Shaping an antibody against a bacterial TldD/PmbA family protein

An aspartate on one of the target's strands stood out, because both antibody chains converged on it. The target was a bacterial TldD/PmbA family protein, possibly a single domain, and the binder an antibody Fv. Every structure and outcome here was computed, and none came from an experiment.

The target sequence: MTALARNKINSLVRILKNKSSVEFKHDELYYQVFESSEGGYAINVYSSDARDEDGELIYSNMIDGGLCSGSARDAVTFML

The starting antibody, numbered sequentially along each chain: VH: QVQLVQSGAELKKPGSSVKVSCKASGYDFTSHGINWVKQAPGQGLEWIGRIDPEIGEAHYNQDFKDKATLTVDKSTNTAYMELSSLRSEDTAVYYCARRIRPGGLDWGQGTLVTVSS VL: DIQMTQSPSTLSASVGDRVTITCKASENIYNRLSWYQQKPGKAPKLLIYGASSLQTGVPSRFSGSGSGTDFTLTISSLQPDDFATYYCGQAFTPSVTFGQGTKVEVK

Backbone model:
Amino acid sequence: MTALARNKINSLVRILKNKSSVEFKHDELYYQVFESSEGGYAINVYSSDARDEDGELIYSNMIDGGLCSGSARDAVTFML
Amino acid sequence: QVQLVQSGAELKKPGSSVKVSCKASGYDFTSHGINWVKQAPGQGLEWIGRIDPEIGEAHYNQDFKDKATLTVDKSTNTAYMELSSLRSEDTAVYYCARRIRPGGLDWGQGTLVTVSS
Amino acid sequence: DIQMTQSPSTLSASVGDRVTITCKASENIYNRLSWYQQKPGKAPKLLIYGASSLQTGVPSRFSGSGSGTDFTLTISSLQPDDFATYYCGQAFTPSVTFGQGTKVEVK
């Protein structure tokens, strides 16, 4: 049964739509999904949730990323 | 060890359908998207679509949205691709592949589908 | 969709040659570029991911470079096992795309 996983994805999509960004953990990686200034969504994937002095995820821990011109749901899911 | 093992070769008549299976082992099936790729004889690689195994939702290449249907069975760790209304141009090897970081694919062995009258 | 253009389409080479294959993306994909090797009757095999990272078990004569839109796969000294077709690919966007392939064949 995928109800719990589907509910988690639905919650992330709702947060992204309402707050223009969402962060979550999946398979020991840390995802940051946010509305791009040029439209659509940007996705950053980090190996750690460590943050710098400004509270930002540390760029050198970024191991993957993507761009999505589609829906918020596509932006949350396509890189999983 | 990670493996994607696909079903055997298929010989089909025009107008019929085919369902290719892709059984995963050696990793958490629900943690990685499953992609499907077409390679016609002597041709390059063409992406068909992707399915999220946890929730069973698929995203398709526009060129294949009326041709292919992607599904999963989480209880058997198996992904499926069904091709409908087969025509001779559907003759190809079809691959399943899982996404790995960053953005790479790890491929099954392929399934030859031959459509002949 | 991001178009991936490889060159050359076919390359004739001898054992020991330095082989260079290029891949150009129609949009900036940063370093999210992979290279695959495919031999007749076999599935593609991942060689390089993240533009320059060597997949486990791949010989060190293979290397990748580039970022943004321009990428290069290099085989420093071609071996008999390296005659094959090579593809670049990207999964930076939801629609996965591949280059058309480069066949490396015996001169």

That aspartate, target D64, met heavy-chain CDR-H3 and light-chain R32. Light-chain CDR-L3 lay along target G65 to C68, while heavy-chain CDR-H1 reached the terminal L80 and CDR-H2 faced the helices.

The first design made heavy-chain E54→D. Judged against the starting antibody, it conferred improved predicted binding and became the running best. The glutamate had rested against target A5, whereas the shorter aspartate only grazed T2 and A5. Elsewhere, heavy-chain R101 gained a salt bridge to target D64, so the benefit may have been indirect.

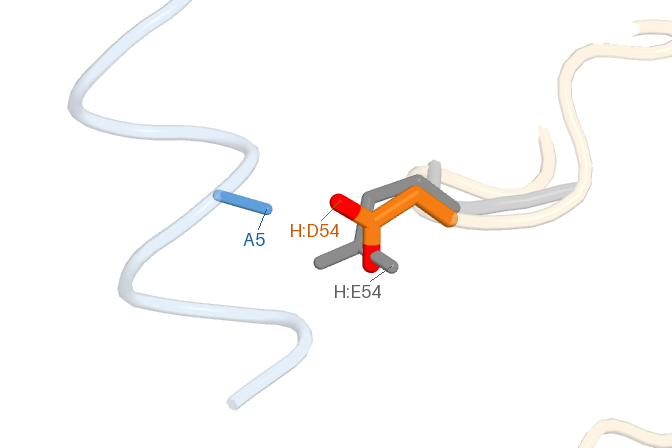
Heavy-chain E54→D beside target A5, with the old side chain gray, the new one orange and target residues blue. Only one of the repeated predictions is pictured each time, with dashes for its possible hydrogen bonds; the text counts only contacts that most of the models share.

Heavy-chain H32→Q, in CDR-H1, was computed to be unfavorable and was dropped. The histidine had hydrogen-bonded to target D27, while glutamine merely brushed L80. Heavy-chain S31 also lost its backbone hydrogen bond to target H26, suggesting a loosened loop.

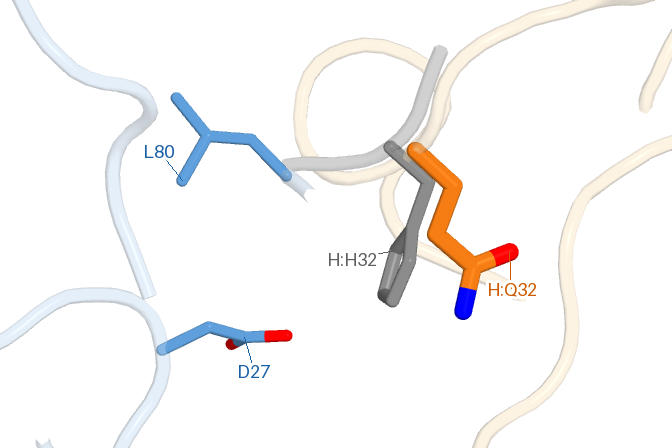
Heavy-chain H32→Q with target D27 and L80.

After heavy-chain P102→G, predicted binding was greatly reduced. The proline had lain against target D64, and the variant could not be placed reliably. Glycine probably cost CDR-H3 both that contact and its stiffness.

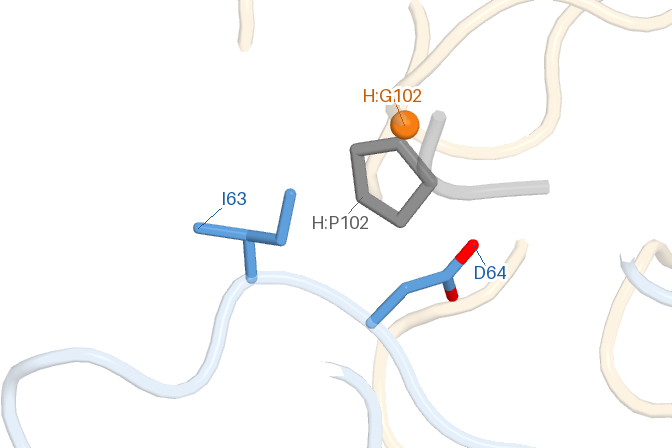
Heavy-chain P102→G, laid onto the earlier pose, near target I63 and D64.

Light-chain F92→N and P94→M together conferred much weaker predicted binding than the running best. Asparagine kept the backbone hydrogen bond to target L67 but lost the ring's packing along G65 to L67. Methionine retained proline's contacts with target C68 and F78 and added D74. The antibody shifted, gaining salt bridges to target R6 and R73 but losing CDR-H1's hydrogen bonds. Neither substitution could be blamed alone.

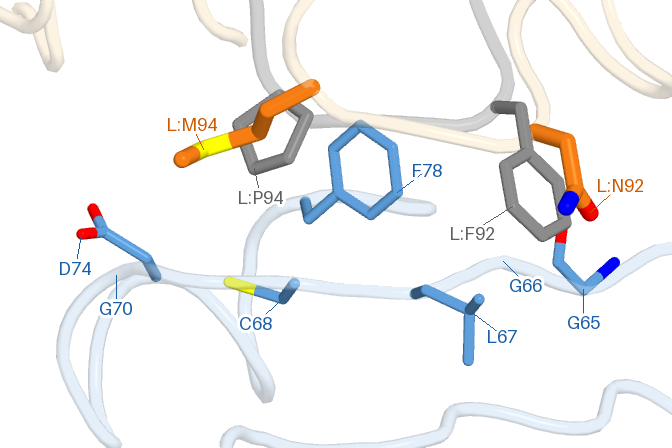
Light-chain F92→N and P94→M along target G65 to C68, D74 and F78.

Light-chain T93→L was modelled as strongly unfavorable. Threonine had only skimmed target L67 and F78, yet leucine left no dependable pose. The contacts did not explain this, though a β-branched residue may have helped shape CDR-L3.

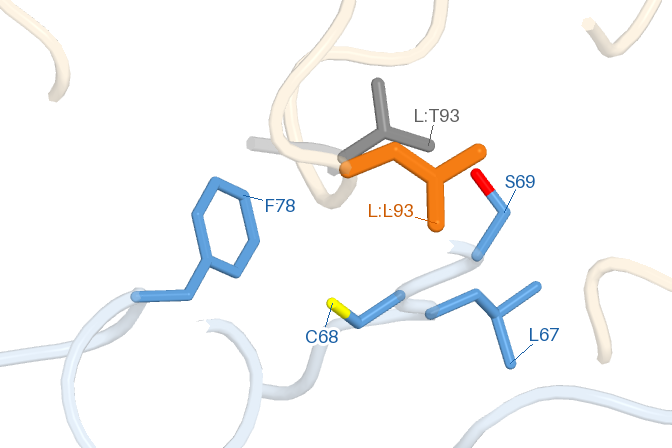
Light-chain T93→L near target L67, C68 and F78.

With heavy-chain R101→Y, expected binding fell sharply, and no trustworthy complex emerged. From CDR-H3, the arginine had packed against target L29 and D64, paired with the charge of D64, and hydrogen-bonded to Y31 and the M79 backbone. A rigid, neutral ring presumably could not serve those scattered partners.

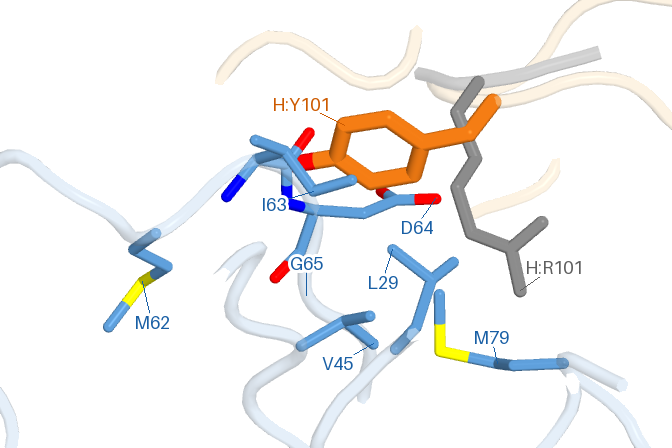
Heavy-chain R101→Y, laid onto the earlier pose, among target L29, D64 and M79.

Against the running best, light-chain A91→Y greatly diminished predicted binding. Alanine, in CDR-L3, had made only glancing contact with target F78, and the tyrosine variant had no convincing placement. There may have been no room for a ring.

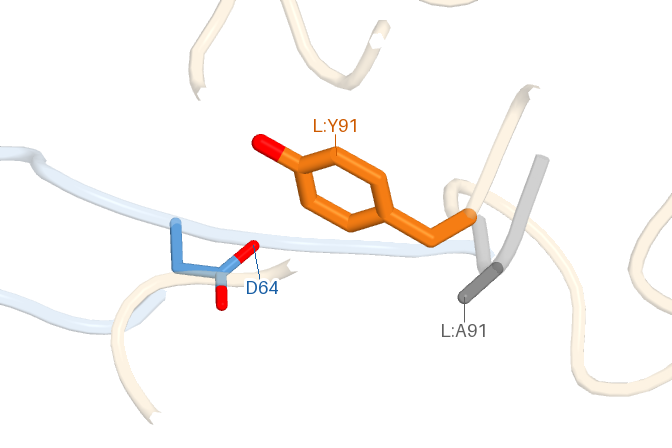
Light-chain A91→Y near target D64.

Heavy-chain R99→I also came out strongly unfavorable in the prediction, leaving the pose uncertain. Arginine had packed against target M79 and, in the starting antibody, formed a salt bridge with D64. Isoleucine offered a hydrophobic surface, but probably lacked the reach and charge this spot suited.

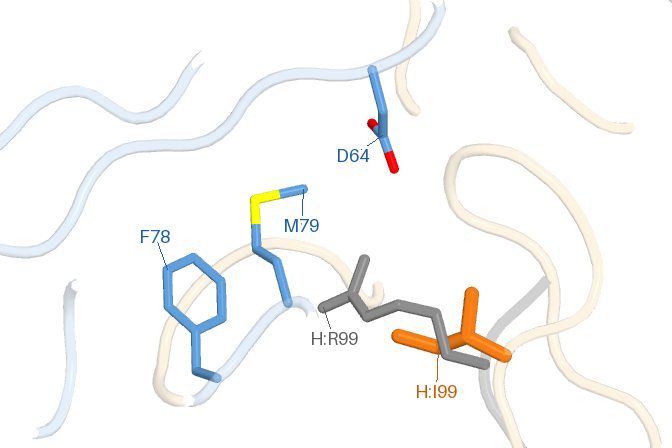
Heavy-chain R99→I, laid onto the earlier pose, with target D64, F78 and M79.

After heavy-chain D52→T, predicted binding improved, and this design became the running best. The CDR-H2 aspartate had scarcely met target T77, whereas threonine settled against L80. Heavy-chain R50 gained a hydrogen bond to the target F78 backbone, heavy-chain D54 gained one to H26, and heavy-chain I55 packed against T77, although CDR-H1 gave up its hydrogen bonds. Removing a negative charge near the target's hydrophobic, carboxylate-bearing end plausibly helped.

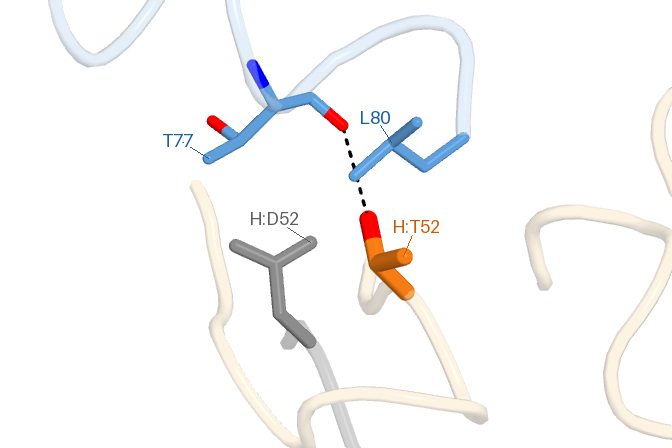
Heavy-chain D52→T with target T77 and L80.

Heavy-chain T30→I and G33→K, judged against this running best, conferred far poorer predicted binding. The original CDR-H1 residues had lightly touched target D27 and L80, respectively, and the variant found no reliable pose. A long lysine may have crowded the target's terminus, but the two effects could not be separated.

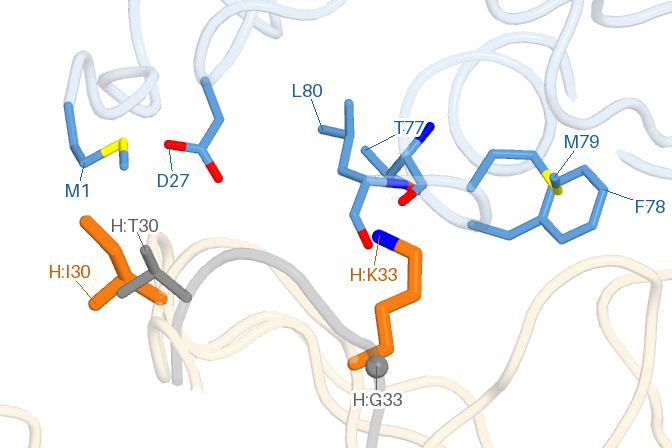
Heavy-chain T30→I and G33→K, laid onto the earlier pose, near target D27 and T77 to L80.

Heavy-chain R99→H was predicted to be highly unfavorable. Arginine had been salt-bridged to target D64 and packed against M79, while histidine only brushed M79. Light-chain R32 picked up a salt bridge to target D64, but several CDR-H2 contacts disappeared. Like isoleucine, the shorter, mostly neutral histidine pointed to a need for length and positive charge.

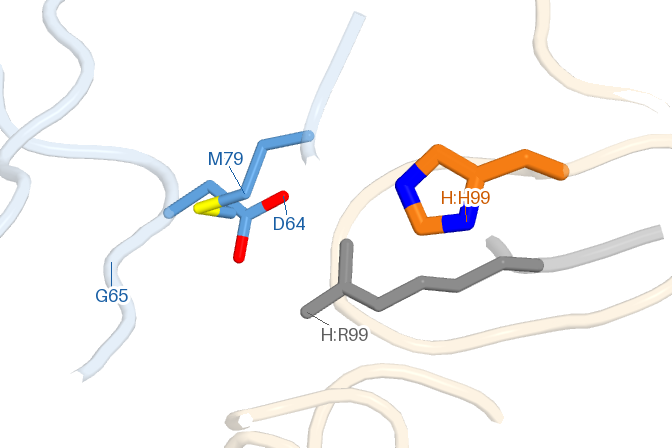
Heavy-chain R99→H with target D64, G65 and M79.

With heavy-chain G33→N and light-chain F92→M, predicted binding improved greatly, and both entered the running best. Where glycine had hardly touched target L80, asparagine packed against it and hydrogen-bonded to the backbone of T77, F78 and L80. An amide suits such exposed backbone at the end of a helix. Methionine lost contact with target G65 but kept the packing on G66 and L67 and the backbone bond to L67.

Heavy-chain S31 also re-engaged target H26 and D27, and heavy-chain R50 formed a salt bridge with D74. Several contacts gained with heavy-chain D52→T vanished, including threonine's own with target L80. The asparagine's network was an appealing explanation, but neither substitution was tested alone.

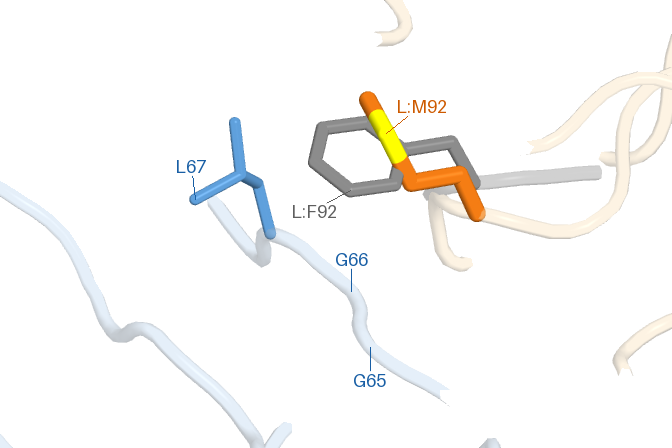
Light-chain F92→M along target G65, G66 and L67.

Relative to that running best, heavy-chain S31→L conferred greatly diminished predicted binding. Serine had hydrogen-bonded to target D27 and, through backbone, to H26. Leucine ended up grazing target I9 and T77 in a shifted pose, and heavy-chain R99 lost its hydrogen bond to the M79 backbone. This polar edge apparently suited a small hydroxyl better than a hydrophobic branch.

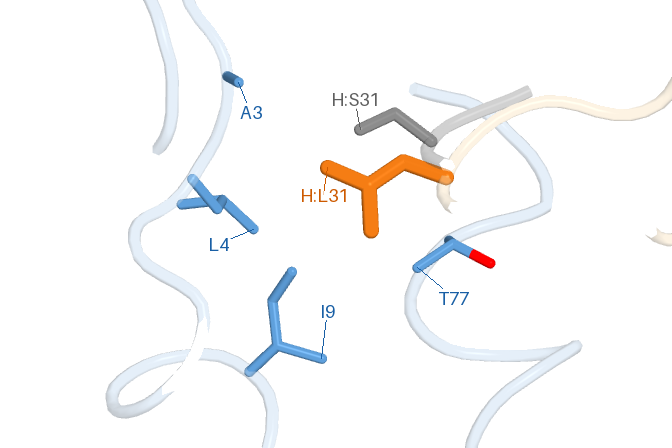
Heavy-chain S31→L, with the old binder laid onto the new pose, near target I9 and T77.

Light-chain Y30→R with P94→D was computed to be strongly unfavorable and gave no credible pose. The CDR-L1 tyrosine had just touched target L67, while proline had packed against C68 and F78. Aspartate would put a charge on that hydrophobic patch, near the acidic target D74, though the arginine may have contributed too.

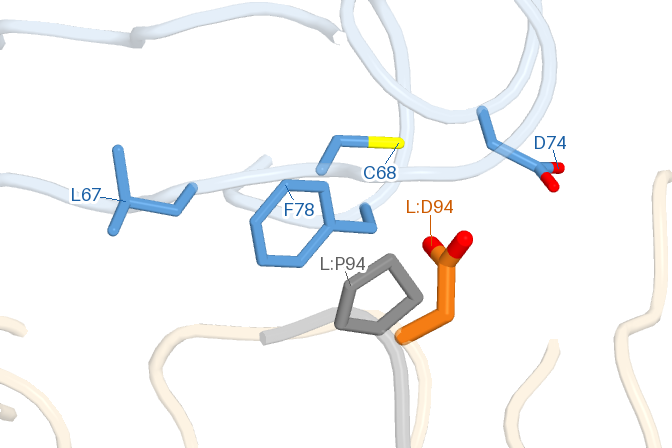
Light-chain P94→D, laid onto the earlier pose, near target C68, D74 and F78.

After light-chain R32→Q, expected binding dropped steeply. The CDR-L1 arginine had rested against target D64, whereas glutamine only skimmed D64 and G65, and heavy-chain S31 lost its hydrogen bond to target D27. Positive charge near the aspartate may have mattered even without a direct salt bridge.

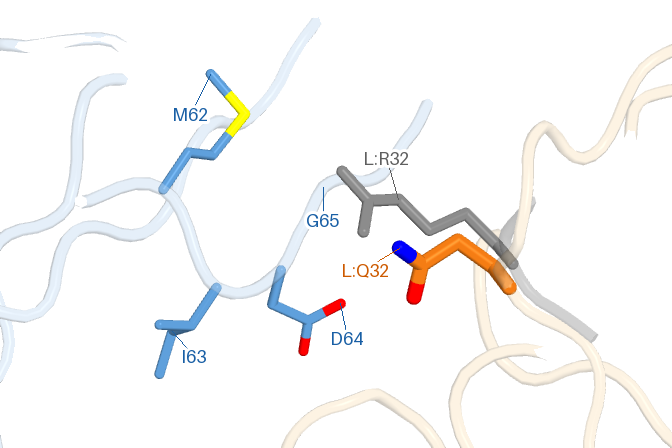
Light-chain R32→Q near target D64 and G65.

The best design overall carried heavy-chain G33→N, D52→T and E54→D with light-chain F92→M. Its predicted binding was far better than the starting antibody's, and its interface was modelled with confidence.

Its sequence: VH: QVQLVQSGAELKKPGSSVKVSCKASGYDFTSHNINWVKQAPGQGLEWIGRITPDIGEAHYNQDFKDKATLTVDKSTNTAYMELSSLRSEDTAVYYCARRIRPGGLDWGQGTLVTVSS VL: DIQMTQSPSTLSASVGDRVTITCKASENIYNRLSWYQQKPGKAPKLLIYGASSLQTGVPSRFSGSGSGTDFTLTISSLQPDDFATYYCGQAMTPSVTFGQGTKVEVK

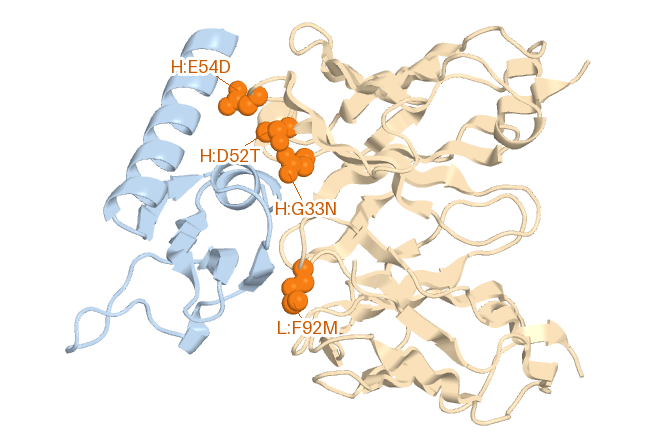
The final complex, with the target pale blue, the antibody pale orange and side chains that differ from the start as orange spheres.

What, then, did this target want? The predictions favored long, positive side chains around target D64, namely heavy-chain R99 and R101 and light-chain R32, with heavy-chain P102 holding their shared neighborhood in shape. They favored small polar heavy-chain residues elsewhere: S31 at target H26 and D27, a neutral T52, a short D54, and N33 against the backbone from target T77 to L80. Along target G66 to C68 and F78, the preferred design offered hydrophobic packing from light-chain M92 and P94, although M92, like heavy-chain N33, was supported only as half of a pair.

The predictions discouraged replacing those arginines with neutral residues, loosening CDR-H3 with glycine, and adding bulk at heavy-chain S31 or light-chain A91 and T93. Even positions that scarcely met the target could be costly to change.